The binder covers a surface made of an exposed strand and the loop after it, the end of a nearby helix with its adjoining loop, and a proline-rich C-terminal tail. This surface belongs to the anaerobic ribonucleoside-triphosphate reductase activating protein from Pseudomonadota, and the binder is a 91-residue minibinder with four helices. All structures and binding outcomes described here are computed, not measured.

Target sequence: MANLRYYYEDIVWIEVPGEISLAYQFSGCPIRCKGCHSADSWKANTGQLLSIDYFRQRLNQYNNLITCVLFMGGEWHPDELLSYLELAKEANLKTCLYTGLDQEQVPTQLLSQLDYLKTGPWIAELGGLDQATTNQRFIDMHTGALLNHLFHKQSVPFPPN

Starting binder: VPSRYEDLSPEDKRSERYGKALLRYVLRRYNGASDAVVERRFNFIWEDAELREQLLAIASDAASGRASEDEAEARVIDLIHEALRVAARAR

The predicted pose of the binder on its target:
Amino acid sequence: MANLRYYYEDIVWIEVPGEISLAYQFSGCPIRCKGCHSADSWKANTGQLLSIDYFRQRLNQYNNLITCVLFMGGEWHPDELLSYLELAKEANLKTCLYTGLDQEQVPTQLLSQLDYLKTGPWIAELGGLDQATTNQRFIDMHTGALLNHLFHKQSVPFPPN
Amino acid sequence: VPSRYEDLSPEDKRSERYGKALLRYVLRRYNGASDAVVERRFNFIWEDAELREQLLAIASDAASGRASEDEAEARVIDLIHEALRVAARAR
């Protein structure tokens, strides 16, 4: 049953602004963006299978320590990804998907289980979410609001000594 | 055995105030908005003596110019990540 393999699991703070996220990066992405940060994301069958039992155990270990689960890819196996999203929602966690697809290409069943969505393939000339030129969009799925401004350098001053 | 704040030297009092401010800055900037969340995460770090000493070392490096503001911020983020990993492993 499990087909999604991850080669990265860690806590991230920046990728979903305002959240402390347990992040999984899946292998086997069919988009194969040029200049991708990790070429290993293209190779199917690299990494470890993400079983439902293991994922449930990790959510239990991080109970009250995290606020969100971030999936980087995985939408090419939408039924399997949906099961992980549903578990995260059951644990009262926010959910986020990073995809190289445009929003209209993402299966509707997945969209209904997301609090945040990052869309758009990586295009090196346009840069990432911290660049005004980017083709990528970070979206609040409840309001439809574009949240890209949260990745721009804030004017909050470093505290004085 | 922790020192009482009132018994600290003036320089050590400034270092504690700065370390607290630095931790709150990072938590507010990167962890989101609510004061309740910031305070809970602040206490998670500050009430652990080992984590507190590491934070104060970062603050000292920043105050003395041995570390830039960007470097100090990154080190506090790394400290928080490691603290969360340790807490998760202990469960």

Each candidate is made from the baseline, the best design so far, and compared with it. Substitutions are always in the binder.

Q: What does Ala88→Leu, in helix 4, do to the starting design?

A: Predicted binding is greatly improved. Alanine touches only the target's Tyr62, whereas leucine also reaches Ile11 and Leu65, probably filling out a hydrophobic patch. Elsewhere, binder Tyr18 and Asn31 gain hydrogen bonds to the target backbone. This candidate becomes the baseline.

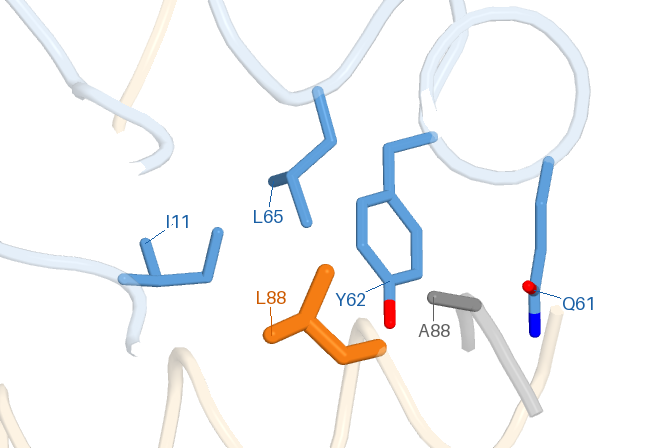
Ala88→Leu, with the old side chain in gray, the new one in orange, and target residues Ile11, Gln61, Tyr62 and Leu65 in blue. These views use one predicted model apiece and draw its polar contacts as dashes; a bond that most other predictions lack is treated as absent in the text.

Q: How does Leu84→Phe, one turn earlier in helix 4, fare?

A: The candidate is expected to be a much weaker binder. Leu84 nestles against the target's Ile11, Trp13 and Ile20, and with phenylalanine the complex cannot be modelled reliably. The rigid ring may be too bulky for that space, so leucine stays.

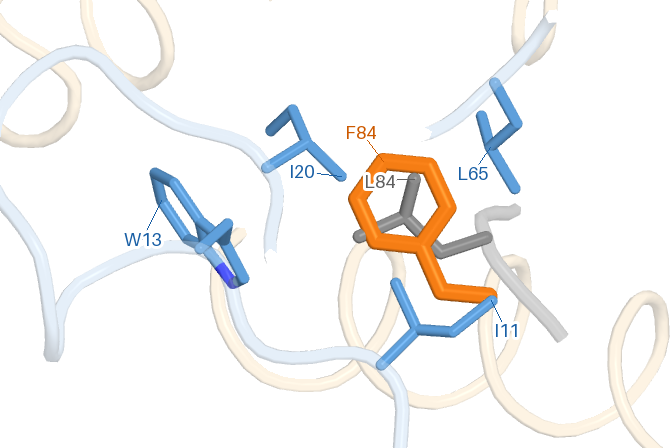
Leu84→Phe beside target residues Ile11, Trp13, Ile20 and Leu65.

Q: What follows from combining Ile77→Leu, Leu84→Ile and Leu88→Arg in helix 4?

A: Together they are expected to reduce affinity sharply, and none is kept. In the baseline, Ile77 and Leu84 lie against the target's Trp13, while Leu88 covers its Ile11, Tyr62 and Leu65. The candidate has no dependable placement. A charge on that hydrophobic patch is a plausible cause, but the substitutions are not tested separately here.

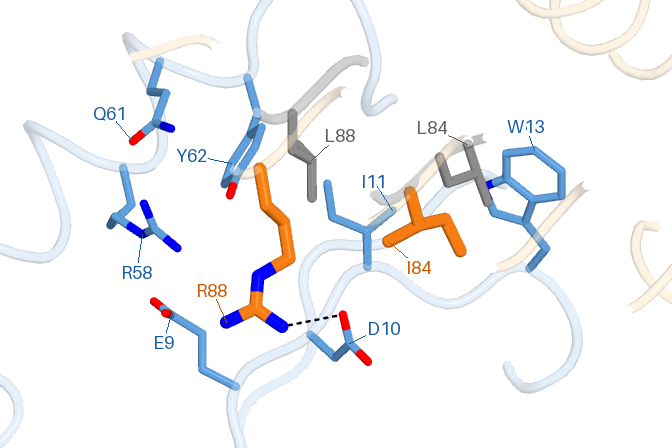
Leu88→Arg and Leu84→Ile with target residues including Ile11, Trp13 and Tyr62.

Q: What is the effect of Ala36→Asp in helix 2?

A: Predicted binding is essentially unchanged. Neither residue makes lasting contact with the target, which probably explains why the charge is tolerated, even though binder Arg91 loses touch with target Leu65. The baseline stands.

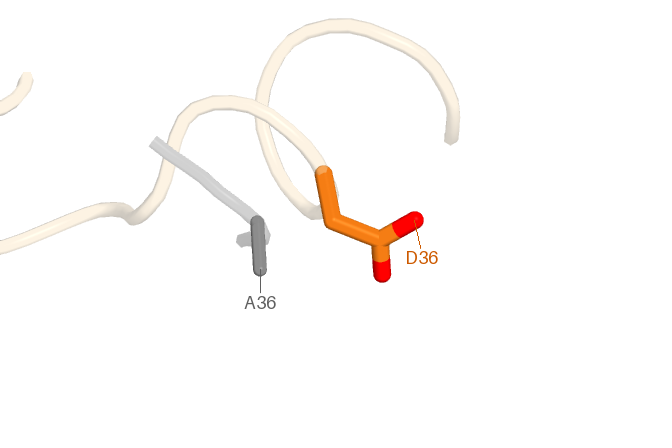
Ala36→Asp, with no target residue close enough to be drawn.

Q: How do Gly32→Asn in a loop, Ala63→Arg in helix 3 and Ala72→Thr in helix 4 perform together?

A: Predicted binding is greatly reduced, and the candidate is dropped. Asn32 newly touches the target's Leu150, Arg63 adds hydrogen bonding to its Asn161, and Thr72 meets its Phe158 as alanine does. Binder Tyr18 and Arg41, however, lose hydrogen bonds to the target backbone. A polar, branched threonine may sit poorly against the phenyl ring, but the contacts do not identify the cause.

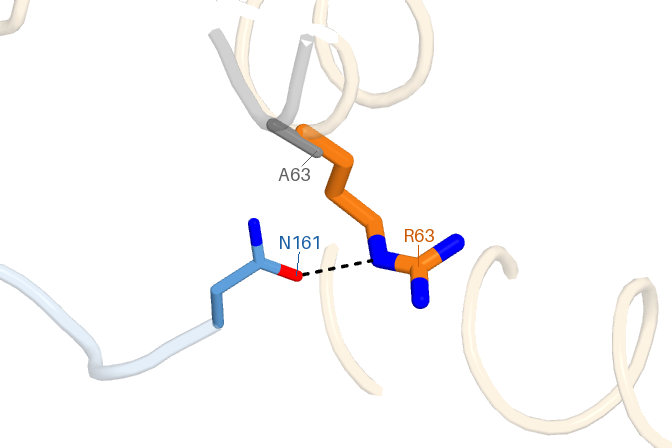
Ala63→Arg near target Asn161, with the old binder laid onto the new pose.

Q: What happens with Tyr30→Glu and Asn31→Phe in helix 1, plus His81→Phe in helix 4?

A: This is expected to be a far weaker binder, so the baseline is retained. All three original residues touch the target's Trp13. His81 also hydrogen-bonds to it, and Asn31 bonds to the target backbone at Trp13, Gly18 and Glu19. No convincing complex emerges, perhaps because so much of the tryptophan's surroundings changes at once.

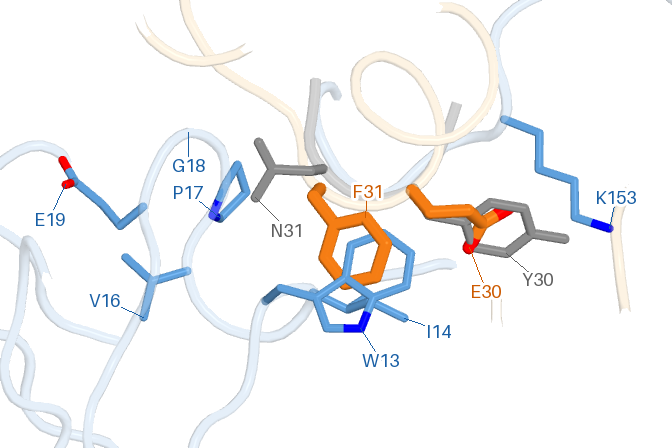
Asn31→Phe and Tyr30→Glu laid onto the earlier pose, near target Trp13, Ile14, Gly18 and Glu19.

Q: What does Arg29→Gln in helix 1 do?

A: It is expected to reduce affinity substantially. Arg29 rests against the target's Lys153 despite their like charges. Glutamine keeps that contact, removes the repulsion and hydrogen-bonds to the backbone of target His152 and Gln154. These local changes do not explain the result, though binder Tyr18 and Leu22 lose contacts farther along the tail, which may outweigh them. Arg29 stays.

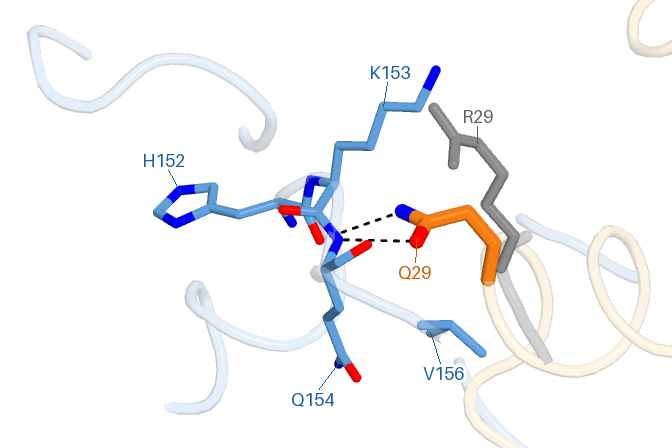
Arg29→Gln alongside target His152, Lys153, Gln154 and Val156.

Q: What comes of Tyr25→Phe and Arg29→Pro in helix 1, with Ala72→Leu in helix 4?

A: Predicted binding is severely reduced, and nothing carries forward. Tyr25 normally lies along the target's tail from Val156 to Pro159, with Arg29 at target Lys153 and Ala72 at target Phe158. The candidate cannot be placed with confidence. Proline may distort the helix that holds the tail, although either other substitution could contribute.

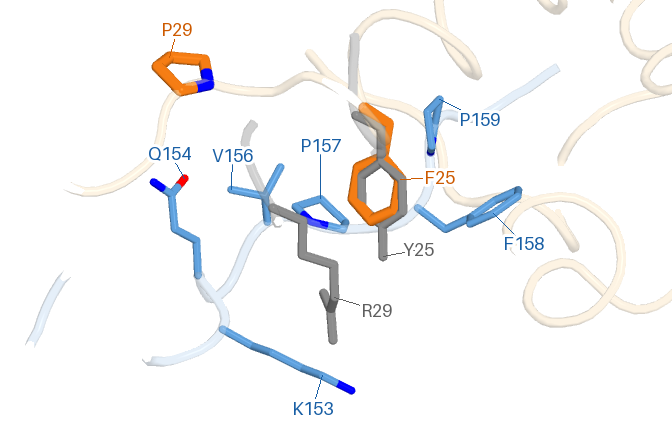
Tyr25→Phe and Arg29→Pro laid onto the earlier pose, near target Lys153, Val156, Phe158 and Pro159.

Q: How does a candidate with Asn31→Tyr in helix 1, Arg41→Asn in helix 2 and His81→Leu in helix 4 compare?

A: Predicted binding is about the same, though the binder sits differently. Tyr31 trades hydrogen bonds for packing against target Gly18, Glu19 and Ile20. Position 41 gives up a salt bridge to target Glu19 and bonds to the backbone of target Leu65, while Leu81 still touches target Trp13 without hydrogen bonding. Gains seem to offset losses, and the baseline stands.

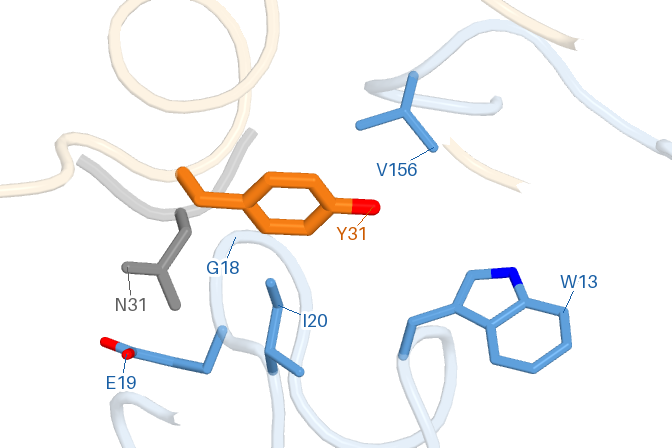
Asn31→Tyr near target Trp13, Gly18, Glu19 and Ile20, with the old binder laid onto the new pose.

Q: What about Val26→Asn, Arg28→Thr and Arg29→Gln, all in helix 1?

A: The set is expected to reduce affinity greatly and is discarded. Val26 and Arg28 only graze the target's Trp13 and Gln154, respectively, and Arg29 meets its Lys153. No reliable bound arrangement is found. Arg29→Gln is unfavorable alone and may suffice, while asparagine and threonine could also weaken the helix.

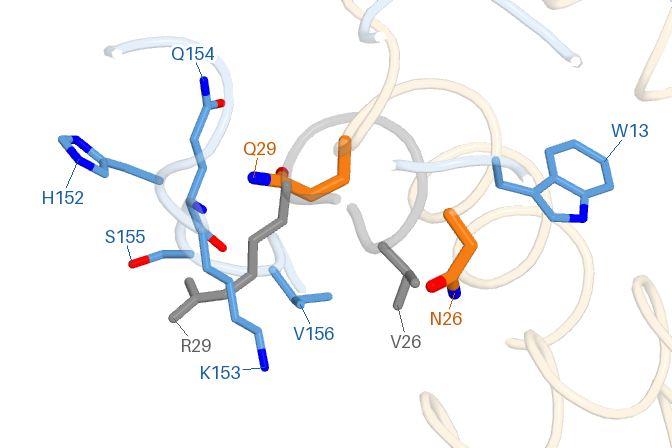
Arg29→Gln and Val26→Asn with target residues including Trp13, Lys153 and Gln154.

Q: How does Leu88→Lys in helix 4 affect the design?

A: The result is expected to be a much weaker binder. Leucine covers the target's Ile11, Tyr62 and Leu65, while the lysine candidate yields no trustworthy complex. As with the earlier arginine, a positive charge seems ill suited to this patch, and here the substitution is isolated. Leu88 stays.

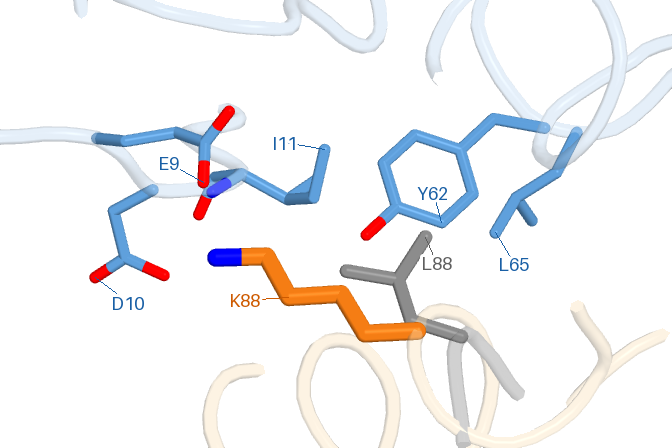
Leu88→Lys laid onto the earlier pose, near target Glu9, Asp10, Ile11, Tyr62 and Leu65.

Q: What results from Gly32→Asn in a loop, Arg41→Met in helix 2 and Ala63→Arg in helix 3?

A: The combination is expected to enhance affinity greatly, and it becomes the baseline. Met41 exchanges arginine's polar links to target Gly18 and Glu19 for hydrophobic packing against target Ile20 and Leu65. Asn32 reaches target Leu150, and Arg63 adds a backbone hydrogen bond with target Asn161. Binder Val37 also gains contact with target Ile20.

The substitutions at 32 and 63 also appear in the much weaker candidate containing Thr72. The difference could therefore come from gaining Met41, keeping Ala72, or both.

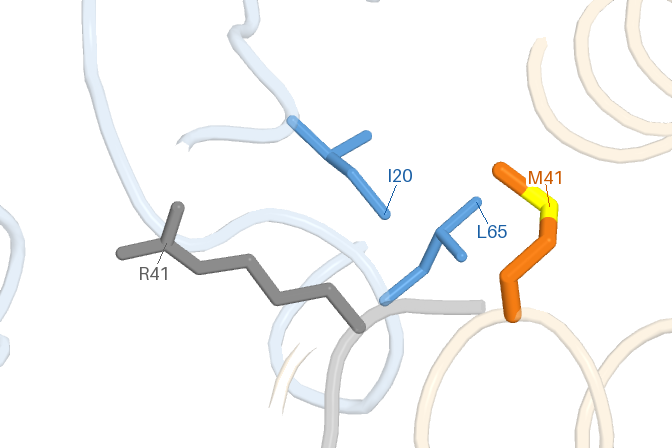
Arg41→Met beside target Ile20 and Leu65, with the old binder laid onto the new pose.

Q: What do Ser3→Ala near the N-terminus, Ala59→Gly in helix 3 and Leu88→Ala in helix 4 do to this baseline?

A: They leave predicted binding roughly unchanged and are not adopted. Positions 3 and 59 have no steady partner before or after. In this baseline Leu88 touches target Asp10 and makes a backbone hydrogen bond with target Tyr62, whereas alanine only brushes that area. Leucine may matter less now that it has left the hydrophobic patch and Met41 covers target Leu65.

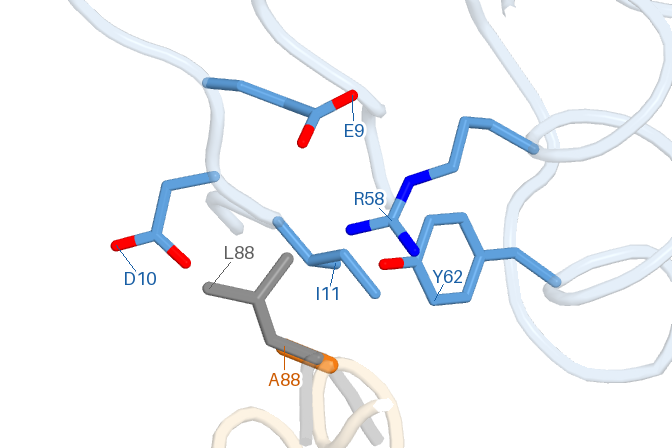
Leu88→Ala near target Glu9, Asp10, Ile11, Arg58 and Tyr62.

Q: How does Leu84→Ile in helix 4 fare alone?

A: Expected affinity is about the same. Isoleucine keeps leucine's contacts with target Ile11 and Trp13 but not Val12, and binder Arg40 and Phe44 gain contact with target Asn64. The site appears to accept an aliphatic residue of similar size, in contrast to phenylalanine on the earlier baseline. Leu84 is retained.

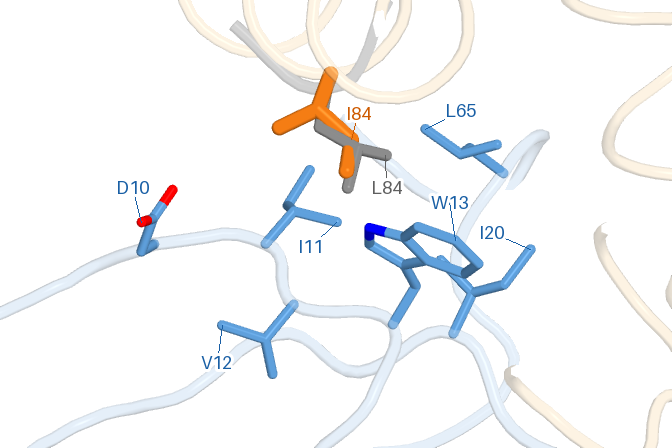
Leu84→Ile among target residues including Ile11, Val12 and Trp13.

Q: What is the outcome of Ala21→Ile in helix 1, Glu69→Leu in helix 4 and Ala90→Tyr near the C-terminus?

A: Predicted binding is effectively unchanged, so the baseline stands. Ile21 adds target Phe158 to its existing contact with Pro159, Leu69 still touches that phenylalanine, and Tyr90 keeps a backbone hydrogen bond with target Gln61. Binder Tyr18 shifts from target Pro159 and Asn161 to Phe158, suggesting that the hold on the tail is simply rearranged.

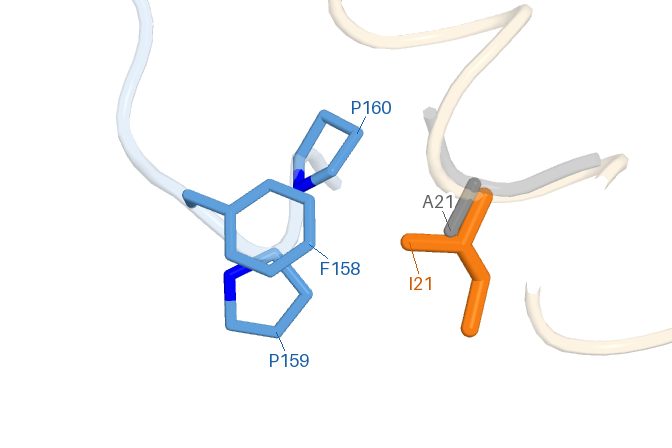
Ala21→Ile next to target Phe158, Pro159 and Pro160.

Q: What does His81→Asp in helix 4 change?

A: The candidate is expected to bind about equally well and is not carried forward. Histidine both packs against and hydrogen-bonds to the target's Trp13, while aspartate keeps only the hydrogen bond. The histidine ring appears dispensable, perhaps because other binder residues surround the tryptophan.

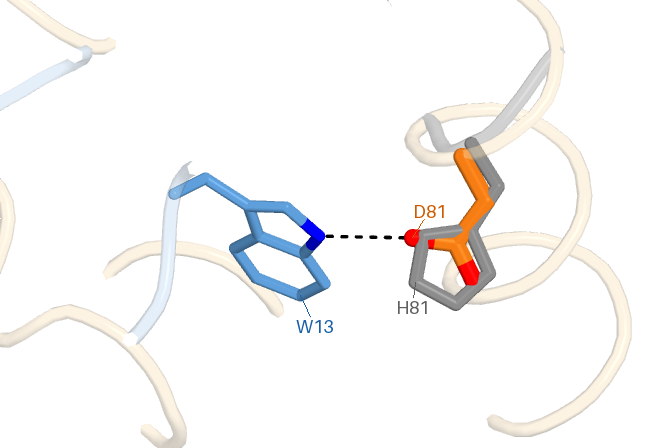
His81→Asp beside target Trp13.

Q: How do Ala21→Glu and Asn31→Leu in helix 1 work out alongside Val37→Leu in helix 2?

A: Predicted binding is greatly reduced, and the candidate is set aside. Glu21 and Leu37 keep their respective contacts with target Pro159 and Ile20. Leu31 still touches target Trp13 and Gly18 but loses asparagine's hydrogen bonds to that loop's backbone. This loss may matter when no new arrangement compensates, as one seems to in the Tyr31 candidate, but the other substitutions could share responsibility.

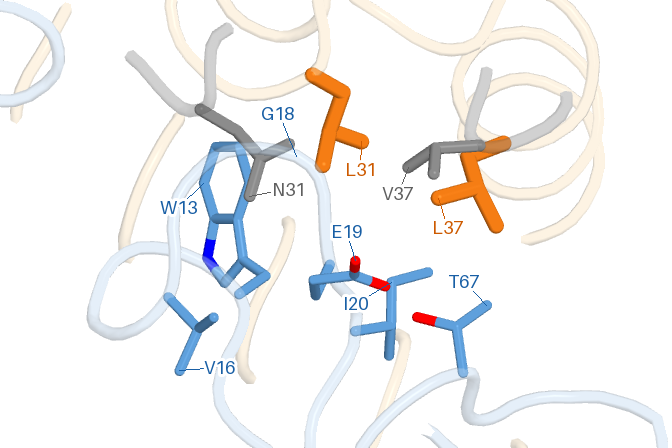
Asn31→Leu and Val37→Leu with target residues including Trp13, Gly18, Glu19 and Ile20.

Q: What happens with Leu88→Gly in helix 4?

A: No appreciable change in binding is predicted. Leucine's contact with target Asp10 and its backbone hydrogen bond with target Tyr62 give way to glancing contacts with the target's Ile11, Arg58 and Tyr62. This supports the inference that the side chain contributes little in this baseline, which is retained.

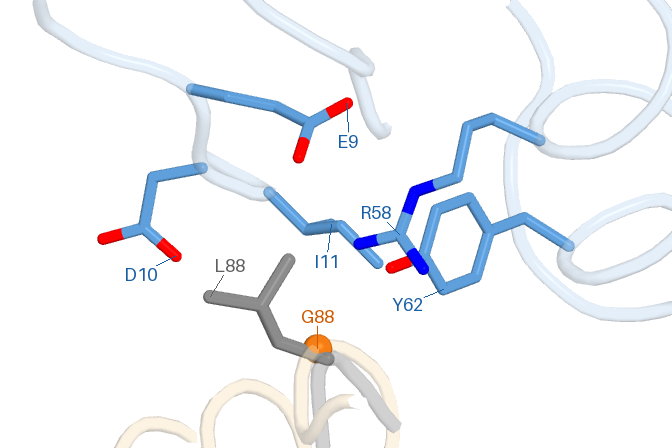
Leu88→Gly near target Glu9, Asp10, Ile11, Arg58 and Tyr62.

The best design overall carries Gly32→Asn, Arg41→Met, Ala63→Arg and Ala88→Leu. Its interface is modelled with confidence, and it is expected to be a much stronger binder than the starting design.

Final binder: VPSRYEDLSPEDKRSERYGKALLRYVLRRYNNASDAVVERMFNFIWEDAELREQLLAIASDARSGRASEDEAEARVIDLIHEALRVALRAR

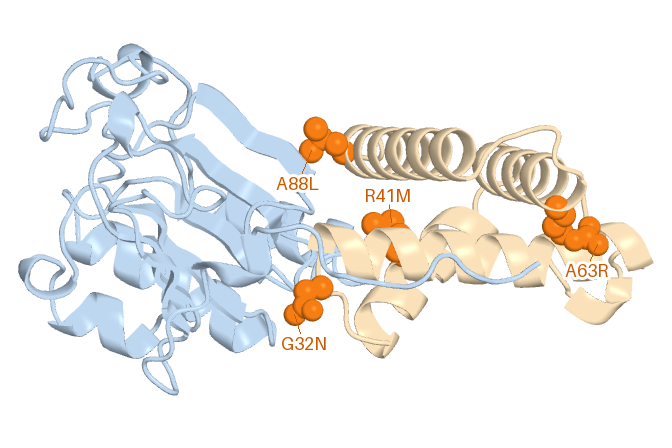
The whole final complex, with the target in pale blue, the binder in pale orange and the side chains that differ from the start as orange spheres.

The predictions favor a binder that surrounds the target's Trp13, using Val26, Leu27, Tyr30, Ile77, Ile80 and Leu84, with Asn31 hydrogen-bonding to the adjacent target backbone. Binder position 84 suits leucine or isoleucine, while position 81 is more permissive. They also favor nonpolar cover for the target's Ile11, Ile20 and Leu65. Leu88 adds to this at first, but can shrink to alanine or glycine in the design where Met41 lies across Ile20 and Leu65.

Along the target's tail, the favored design sets Tyr18, Ala21, Leu22 and Tyr25 against the region of target Phe158 and Pro159, and keeps Arg29 despite the neighboring positive charge.

The predictions argue against phenylalanine at binder position 84, lysine at 88 and glutamine at 29, each tested alone. Combined substitutions also cast suspicion on arginine at 88, proline in helix 1, larger residues at 72, and removing the hydrogen bonds of Asn31 without compensating contacts.